A tryptophan on a loop of the target marks this site, lying beside a β-strand whose backbone is open for pairing. The target is a cadherin domain of human protocadherin gamma-A9, and the binder is a 78-residue minibinder. Every structure and binding effect described here is computed rather than measured.

Target sequence: AQRIYRVKVLENVPPGTWLLTATASDLDEGINGKVAYKFWKINEKQSLLFQLNENTGEISTAKSLDYEECSFYEMEIQAEDGGGLKGWTKVLISVEDVNDNRPEV

Starting binder: GSDYLEIAVITVPFLKDKNGNLLTVNIEIARDKNGKETLSIVLRYADLTPYDALKSYEEEFKNMTIDEIIAEIKKLLQ

The predicted pose of the binder on its target:
Amino acid sequence: AQRIYRVKVLENVPPGTWLLTATASDLDEGINGKVAYKFWKINEKQSLLFQLNENTGEISTAKSLDYEECSFYEMEIQAEDGGGLKGWTKVLISVEDVNDNRPEV
Amino acid sequence: GSDYLEIAVITVPFLKDKNGNLLTVNIEIARDKNGKETLSIVLRYADLTPYDALKSYEEEFKNMTIDEIIAEIKKLLQ
């Protein structure tokens, strides 16, 4: 089964902030547990803003995000186990400014 | 309809526990292909691995909206 992470961050995030730990479909269900993660599809701007721990699947910011510049990011993560079996996971990140909930007239 | 697992994650950074330690809270709601939903609340202290420190709140959270859950967690971390 495919995993689709829909991440919402409710406040501004500085560099180094852990956002989620992604795990791949079908690799967590009895494969030996040694899984390597990498970005599979990520555009050039996003690759400068996010970092991925190859061993844990943890995704964090590498630079400050600017809600007013871009509040939505899409990426794909590949995971590969020790037997060469591959899985893919999609990650969608929405950054919310809590002040955007003001009423409009 | 194919097999899938959708995981909605709300990440709340910059929280401090009552001792002043920085942490991030992830609230995860997973829905499988049958529509069964599972709620997980994961805490990560800075430079530490995540753990399920708030499992006792799963029973209290099952009827709350995501916004309500976040507000409750913020109260617990004051």

At the start, the binder's first strand hydrogen-bonds along the target's backbone from Gln2 to Lys8, while binder Thr24, Asn26, Val42 and Arg44 gather around the target tryptophan, Trp18. Each candidate is made from the incumbent, the best design so far, and compared with it.

## Candidate 1: Y4M

When Y4M is introduced into the starting design, predicted binding declines. Binder Tyr4, in the loop before strand 1, only grazes target Gln2, yet with methionine the binder cannot be placed reliably. So faint a contact does not explain the loss.

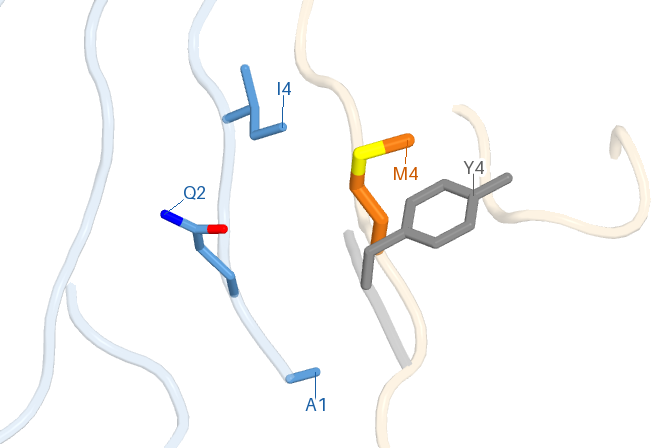
Y4M near target Ala1, Gln2 and Ile4, with the old side chain gray, the new one orange and target residues blue. Only one of the repeated predictions is pictured each time, with dashes for its possible hydrogen bonds; the text counts only contacts that most of the models share.

## Candidate 2: E6D+I7Y

With E6D+I7Y, the binder is expected to bind less readily. On its first strand, Glu6 forms a salt bridge with target Arg6, and Ile7 rests against target Arg3 and Tyr5. The variant has no dependable bound structure. The shorter aspartate may reach the arginine poorly, but the substitutions cannot be judged separately.

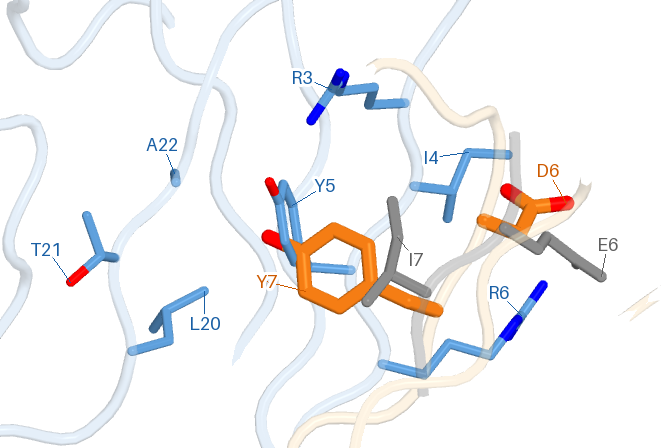
E6D+I7Y laid onto the incumbent's pose, near target Arg3, Ile4, Tyr5 and Arg6.

## Candidate 3: F14D

Modelling suggests that the binder loses affinity upon F14D. Its Phe14, in the loop after strand 1, covers target Asn12, Val13 and Pro14; with aspartate, the docking becomes uncertain. A small, charged group is probably a poor replacement for a ring lying on valine and proline.

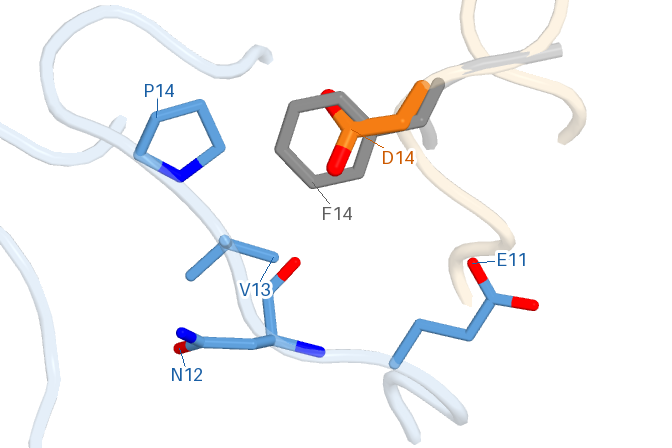
F14D laid onto the incumbent's pose, beside target Asn12, Val13 and Pro14.

## Candidate 4: D3T+I70W

In the D3T+I70W variant, predicted recognition of the target is poorer than in the incumbent. The binder's loop residue Asp3 brushes target Ala1 and Gln2, and its Ile70, on helix 2, just reaches target Leu10. No trustworthy complex emerges, and these marginal contacts leave the cause open.

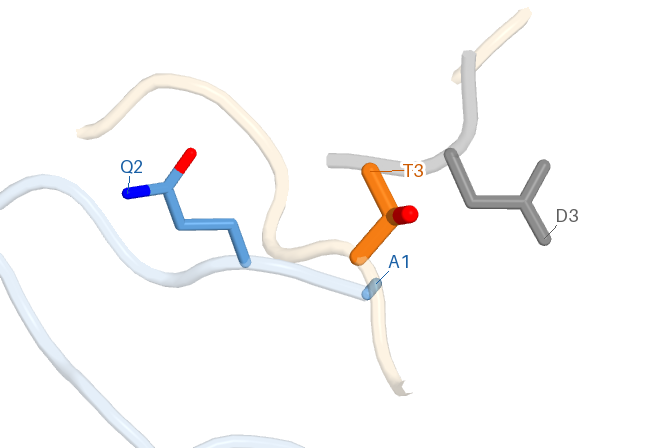
D3T superimposed on the incumbent's pose, near target Ala1 and Gln2.

## Candidate 5: Y4D+L5E

The computed outcome of Y4D+L5E is a loss of binding. Binder Tyr4 makes little contact, but Leu5, on strand 1, leans on target Arg3 and pairs with the backbone of target Gln2 and Ile4. The variant's placement is unresolved. Adjacent negative charges might fray this end of the strand.

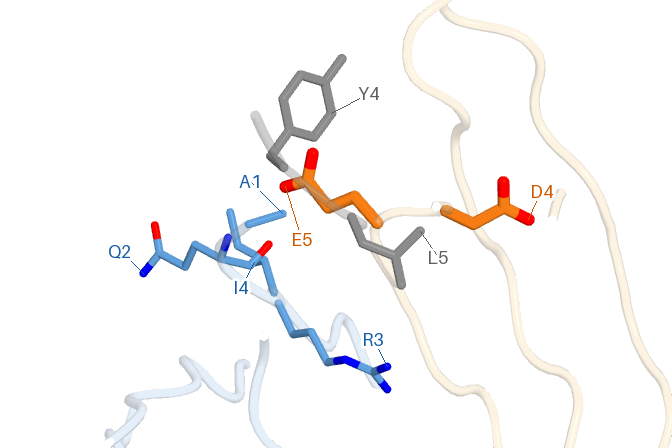
Y4D+L5E laid onto the incumbent's pose, near target Gln2, Arg3 and Ile4.

## Candidate 6: L5Q+K74R

When L5Q+K74R enters the incumbent, modelled binding declines. Binder Lys74, on helix 2, has no lasting contact with the target, so suspicion falls on the loss of leucine packing against target Arg3. With paired substitutions and no reliable complex, that remains an inference.

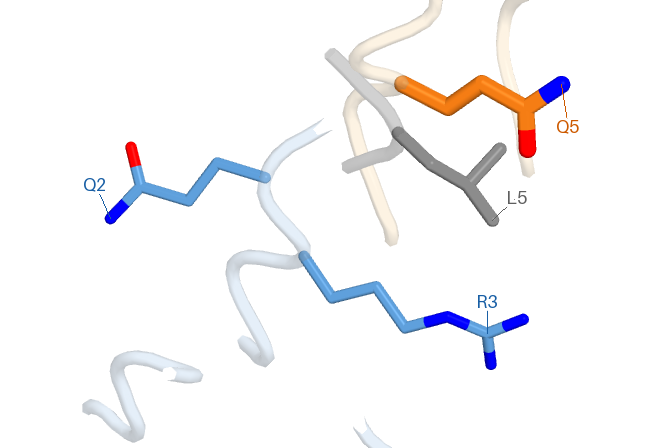
L5Q superimposed on the incumbent's pose, beside target Gln2 and Arg3.

## Candidate 7: A8E

With A8E, the binder is predicted to bind more readily. Its Ala8, on strand 1, scarcely reaches target Arg6, whereas the longer glutamate forms a salt bridge with target Lys8. An acid plausibly suits this basic stretch of the target. This candidate becomes the incumbent.

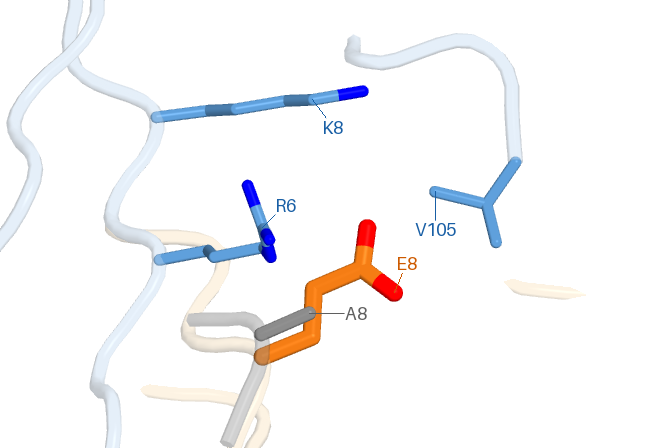
A8E with target Arg6, Lys8 and Val105.

## Candidate 8: I7D+N26V

Modelling suggests a large loss of affinity upon I7D+N26V. Binder Ile7 lies against target Tyr5, while binder Asn26, on strand 3, touches target Trp18 and hydrogen-bonds to the backbone of target Leu19. The variant has no clear binding mode. Either change could be responsible: aspartate is a poor strand former, and valine's side chain cannot hydrogen-bond.

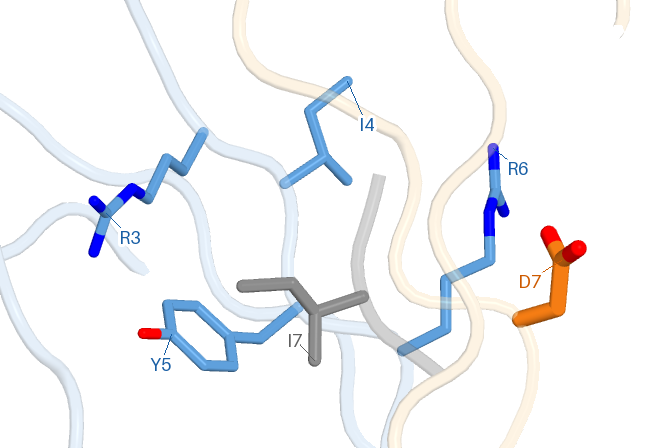
I7D laid onto the incumbent's pose, near target Ile4, Tyr5 and Arg6.

## Candidate 9: V9P

In the V9P variant, computed recognition is far poorer. Binder Val9, midway along strand 1, packs against target Val7 and shares backbone hydrogen bonds with target Arg6 and Lys8. Proline lacks an amide hydrogen and distorts strands, so it probably breaks the pairing; no credible complex is obtained.

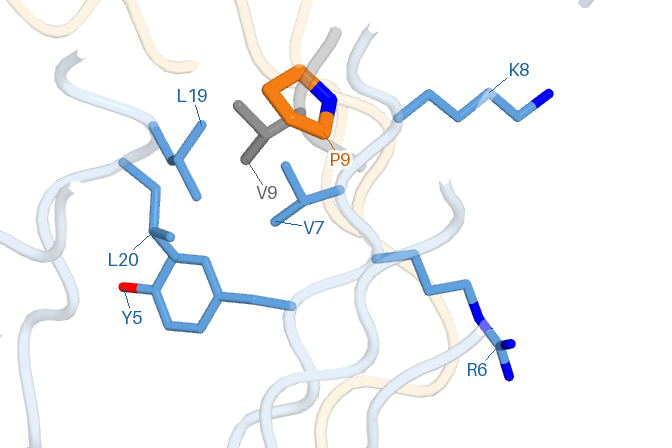
V9P superimposed on the incumbent's pose, near target Arg6, Val7 and Lys8.

## Candidate 10: N26W

The predicted outcome of N26W is a severe loss of binding. Binder Asn26 fits beside target Trp18 while bonding to the backbone of target Leu19. The bulky replacement leaves the binder's position in doubt, and likely both crowds this spot and forfeits that bond.

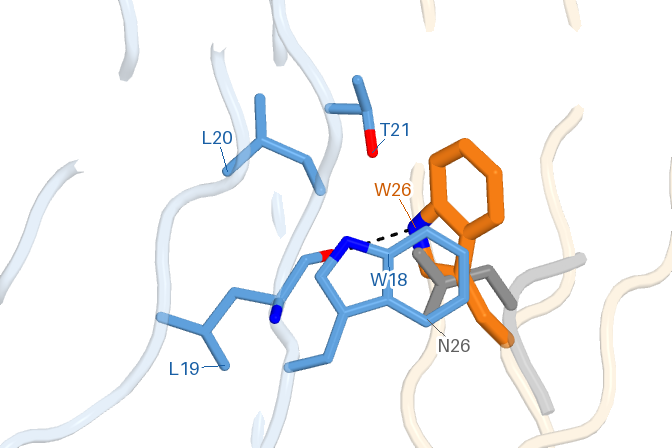
N26W with target Trp18, Leu19, Leu20 and Thr21.

## Candidate 11: I7Y+V42I

When I7Y+V42I is introduced, predicted binding improves greatly. Binder Tyr7 keeps the backbone bonds to target Ile4 and Arg6, and its side chain meets target Arg3 as well as Tyr5. Binder Ile42, on strand 4, contacts target Trp18 as valine does, perhaps more snugly with its extra carbon.

Elsewhere, binder Glu6 gains contact with target Ile4, and binder Ile10 with target Lys8 and Leu10, though binder Glu8 loses its salt bridge. Neither substitution earns the credit alone, and I7Y fares worse when paired with E6D. Both I7Y and V42I join A8E in the incumbent.

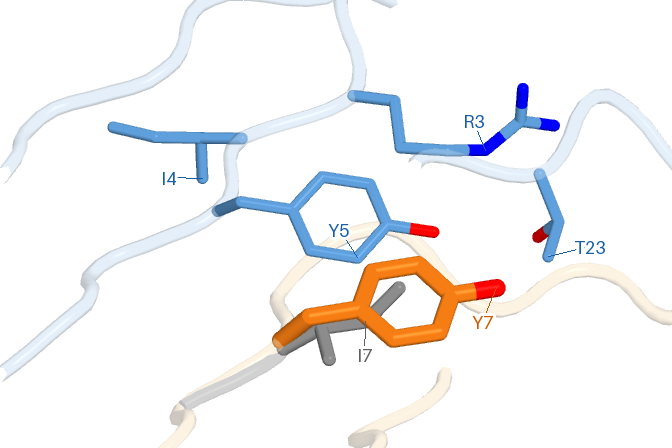
I7Y with target Arg3, Ile4, Tyr5 and Thr23.

## Candidate 12: E8K+I42P

With E8K+I42P, the binder is expected to bind far less readily. Its Glu8 now only skims target Arg6, while its Ile42 sits against target Trp18. The new contacts cannot be established. Lysine could be repelled by target Arg6 and Lys8, and proline could buckle strand 4.

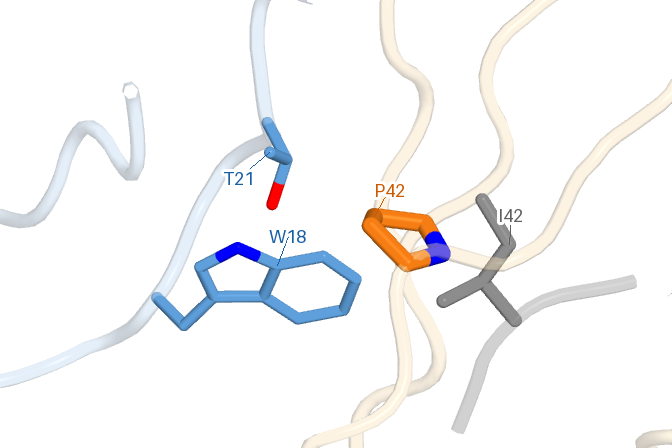
I42P laid onto the incumbent's pose, near target Trp18 and Thr21.

## Candidate 13: V9Q

Modelling suggests that affinity falls sharply upon V9Q. Unlike proline, glutamine could keep the backbone bonds of binder Val9, yet no settled complex results. The side chain itself therefore seems to matter, with a long, polar group ill suited to target Val7.

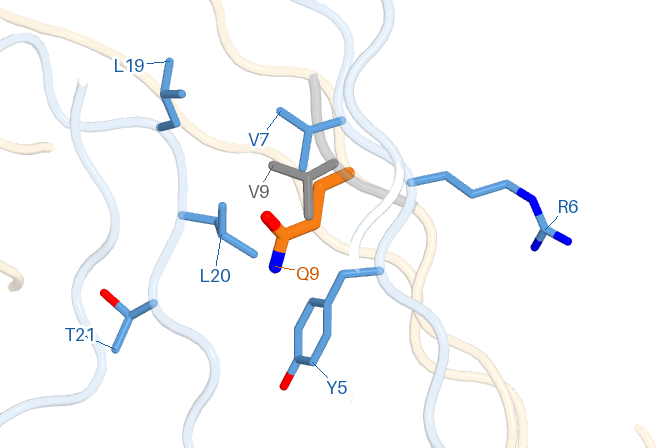
V9Q with target Tyr5, Val7, Leu19 and Leu20.

## Candidate 14: Y51L

In the Y51L variant, predicted recognition about equals the incumbent's. Neither tyrosine nor leucine at this binder loop position holds a consistent contact with the target, which fits the neutral result. The incumbent keeps Tyr51.

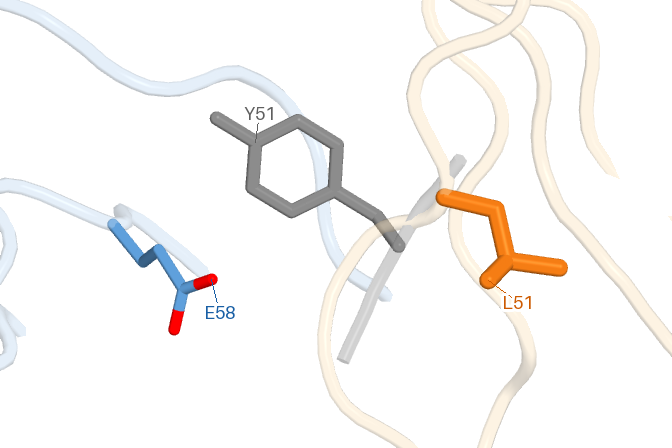
Y51L with target Glu58.

## Candidate 15: L43A

The computed outcome of L43A is an improvement in binding. Neither residue at this strand 4 position engages the target steadily, but binder Leu48, in the following loop, now reaches target Trp18. The smaller side chain may let that loop settle differently, an indirect effect. L43A is carried forward.

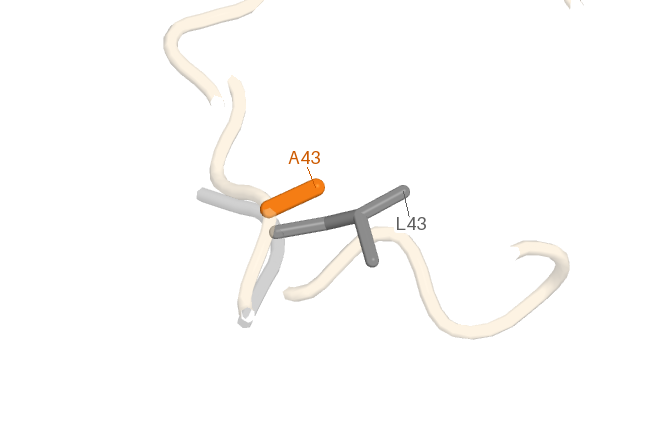
L43A, with no target residue close enough to be drawn.

## Candidate 16: V9M

When V9M enters the incumbent, modelled binding declines steeply. Binder Met9 retains valine's backbone bonds and its contact with target Val7, and extends to target Tyr5 and Leu20. Binder Glu6 also gains a salt bridge to target Arg6. These added contacts do not explain the loss. Taken with proline and glutamine, the result suggests a need for valine's compact, β-branched shape.

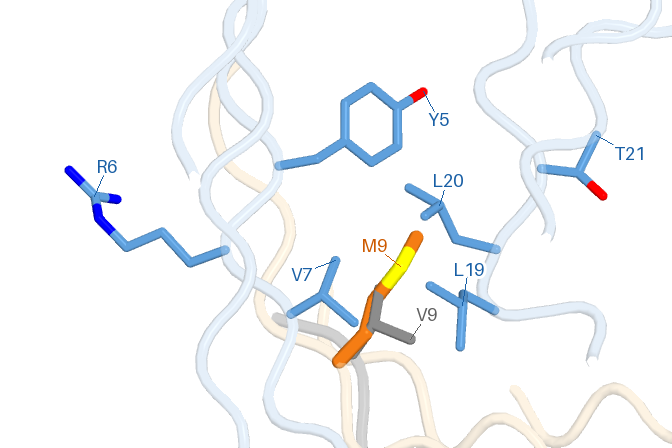
V9M with target Tyr5, Arg6, Val7 and Leu20.

## Candidate 17: L5D+T11F

With L5D+T11F, the binder is predicted to bind much less readily. Its Asp5 preserves leucine's backbone bond to target Ile4. Further along strand 1, binder Thr11 hydrogen-bonds to the target backbone at Lys8, Leu10 and Leu19. Phenylalanine loses all those bonds, although it still touches target Val9 and Leu19 and adds Val13 and Thr17.

Binder Val9 also loses its bond to target Lys8, and binder Tyr4 its bond to target Arg3. The ring may pry the strands apart, though L5D could contribute.

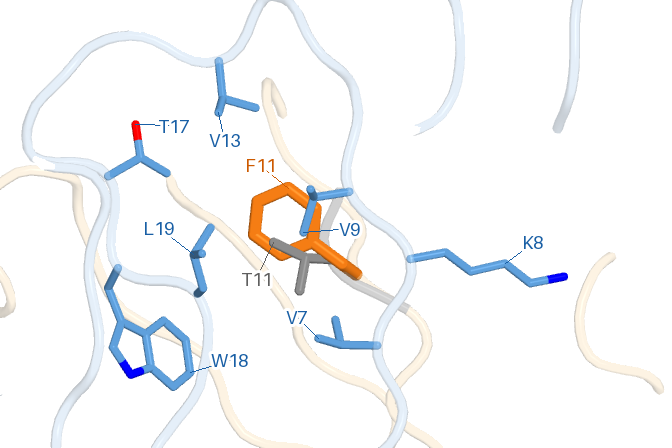
T11F with target Lys8, Val9, Val13, Thr17 and Leu19.

## Candidate 18: Y7V

Modelling suggests that the binder roughly retains its affinity upon Y7V. Its Val7 gives up contact with target Arg3 but keeps the backbone pairing and the packing against target Tyr5. The aromatic ring thus appears dispensable in this setting. Tyr7 stays in the incumbent.

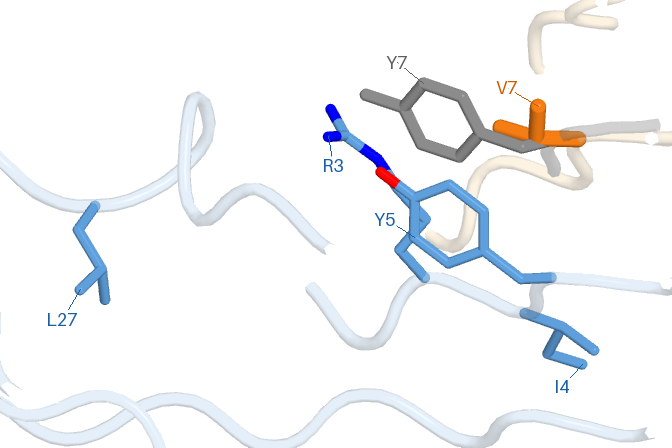
Y7V with target Arg3, Ile4, Tyr5 and Leu27.

## Candidate 19: L5Q+T11F

In the L5Q+T11F variant, predicted recognition is far poorer than in the incumbent. Binder Leu5 and Thr11 hydrogen-bond near opposite ends of the paired target strand, and their replacements yield no convincing complex. T11F is a suspect, being shared with candidate 17, but every candidate that replaces Leu5 also loses, so the blame cannot be divided.

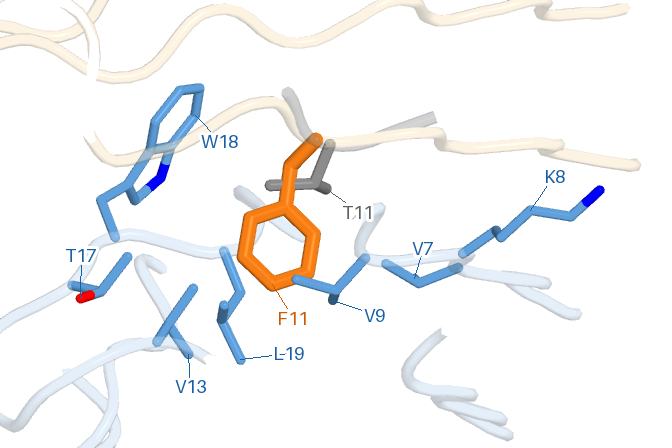
T11F laid onto the incumbent's pose, near target Lys8, Val9, Val13 and Leu19.

## What the target wants

The best design is candidate 15, which carries I7Y+A8E+V42I+L43A and is predicted to bind far better than the start, with a confidently modelled interface.

Final binder: GSDYLEYEVITVPFLKDKNGNLLTVNIEIARDKNGKETLSIIARYADLTPYDALKSYEEEFKNMTIDEIIAEIKKLLQ

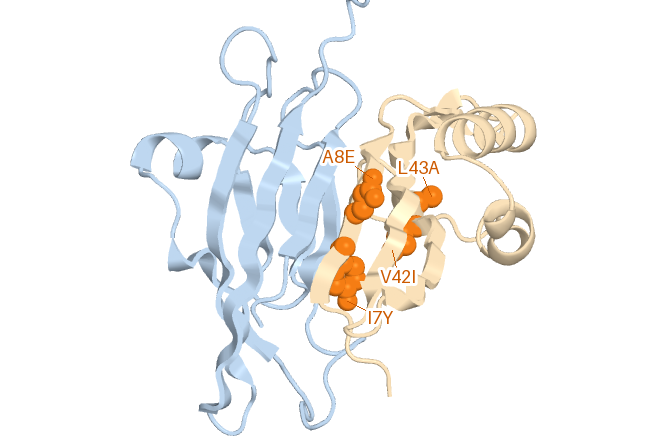
The whole final complex, with the target pale blue, the binder pale orange and side chains that differ from the start as orange spheres.

The predictions favor an unbroken binder strand whose positions 5, 7, 9 and 11 pair with the target backbone from Ile4 to Leu10. Binder position 9 gives the clearest lesson: keep valine, and avoid proline, glutamine and methionine. Position 7 accepts tyrosine or valine against target Tyr5. Leucine at 5 and threonine at 11 are the safer choices, though that evidence comes from paired substitutions. Glutamate is favored over alanine at 8, even if its salt bridge does not persist, and phenylalanine over aspartate at 14, against target Val13 and Pro14.

Around target Trp18, the predictions favor a cluster of binder Thr24, Asn26, Ile42, Arg44 and Leu48, with a small hydrogen-bonding side chain at 26, a branched hydrophobic one at 42 and alanine at 43. They argue against proline in the contacting strands, and against bulk that adds packing at the expense of hydrogen bonds to the target's backbone.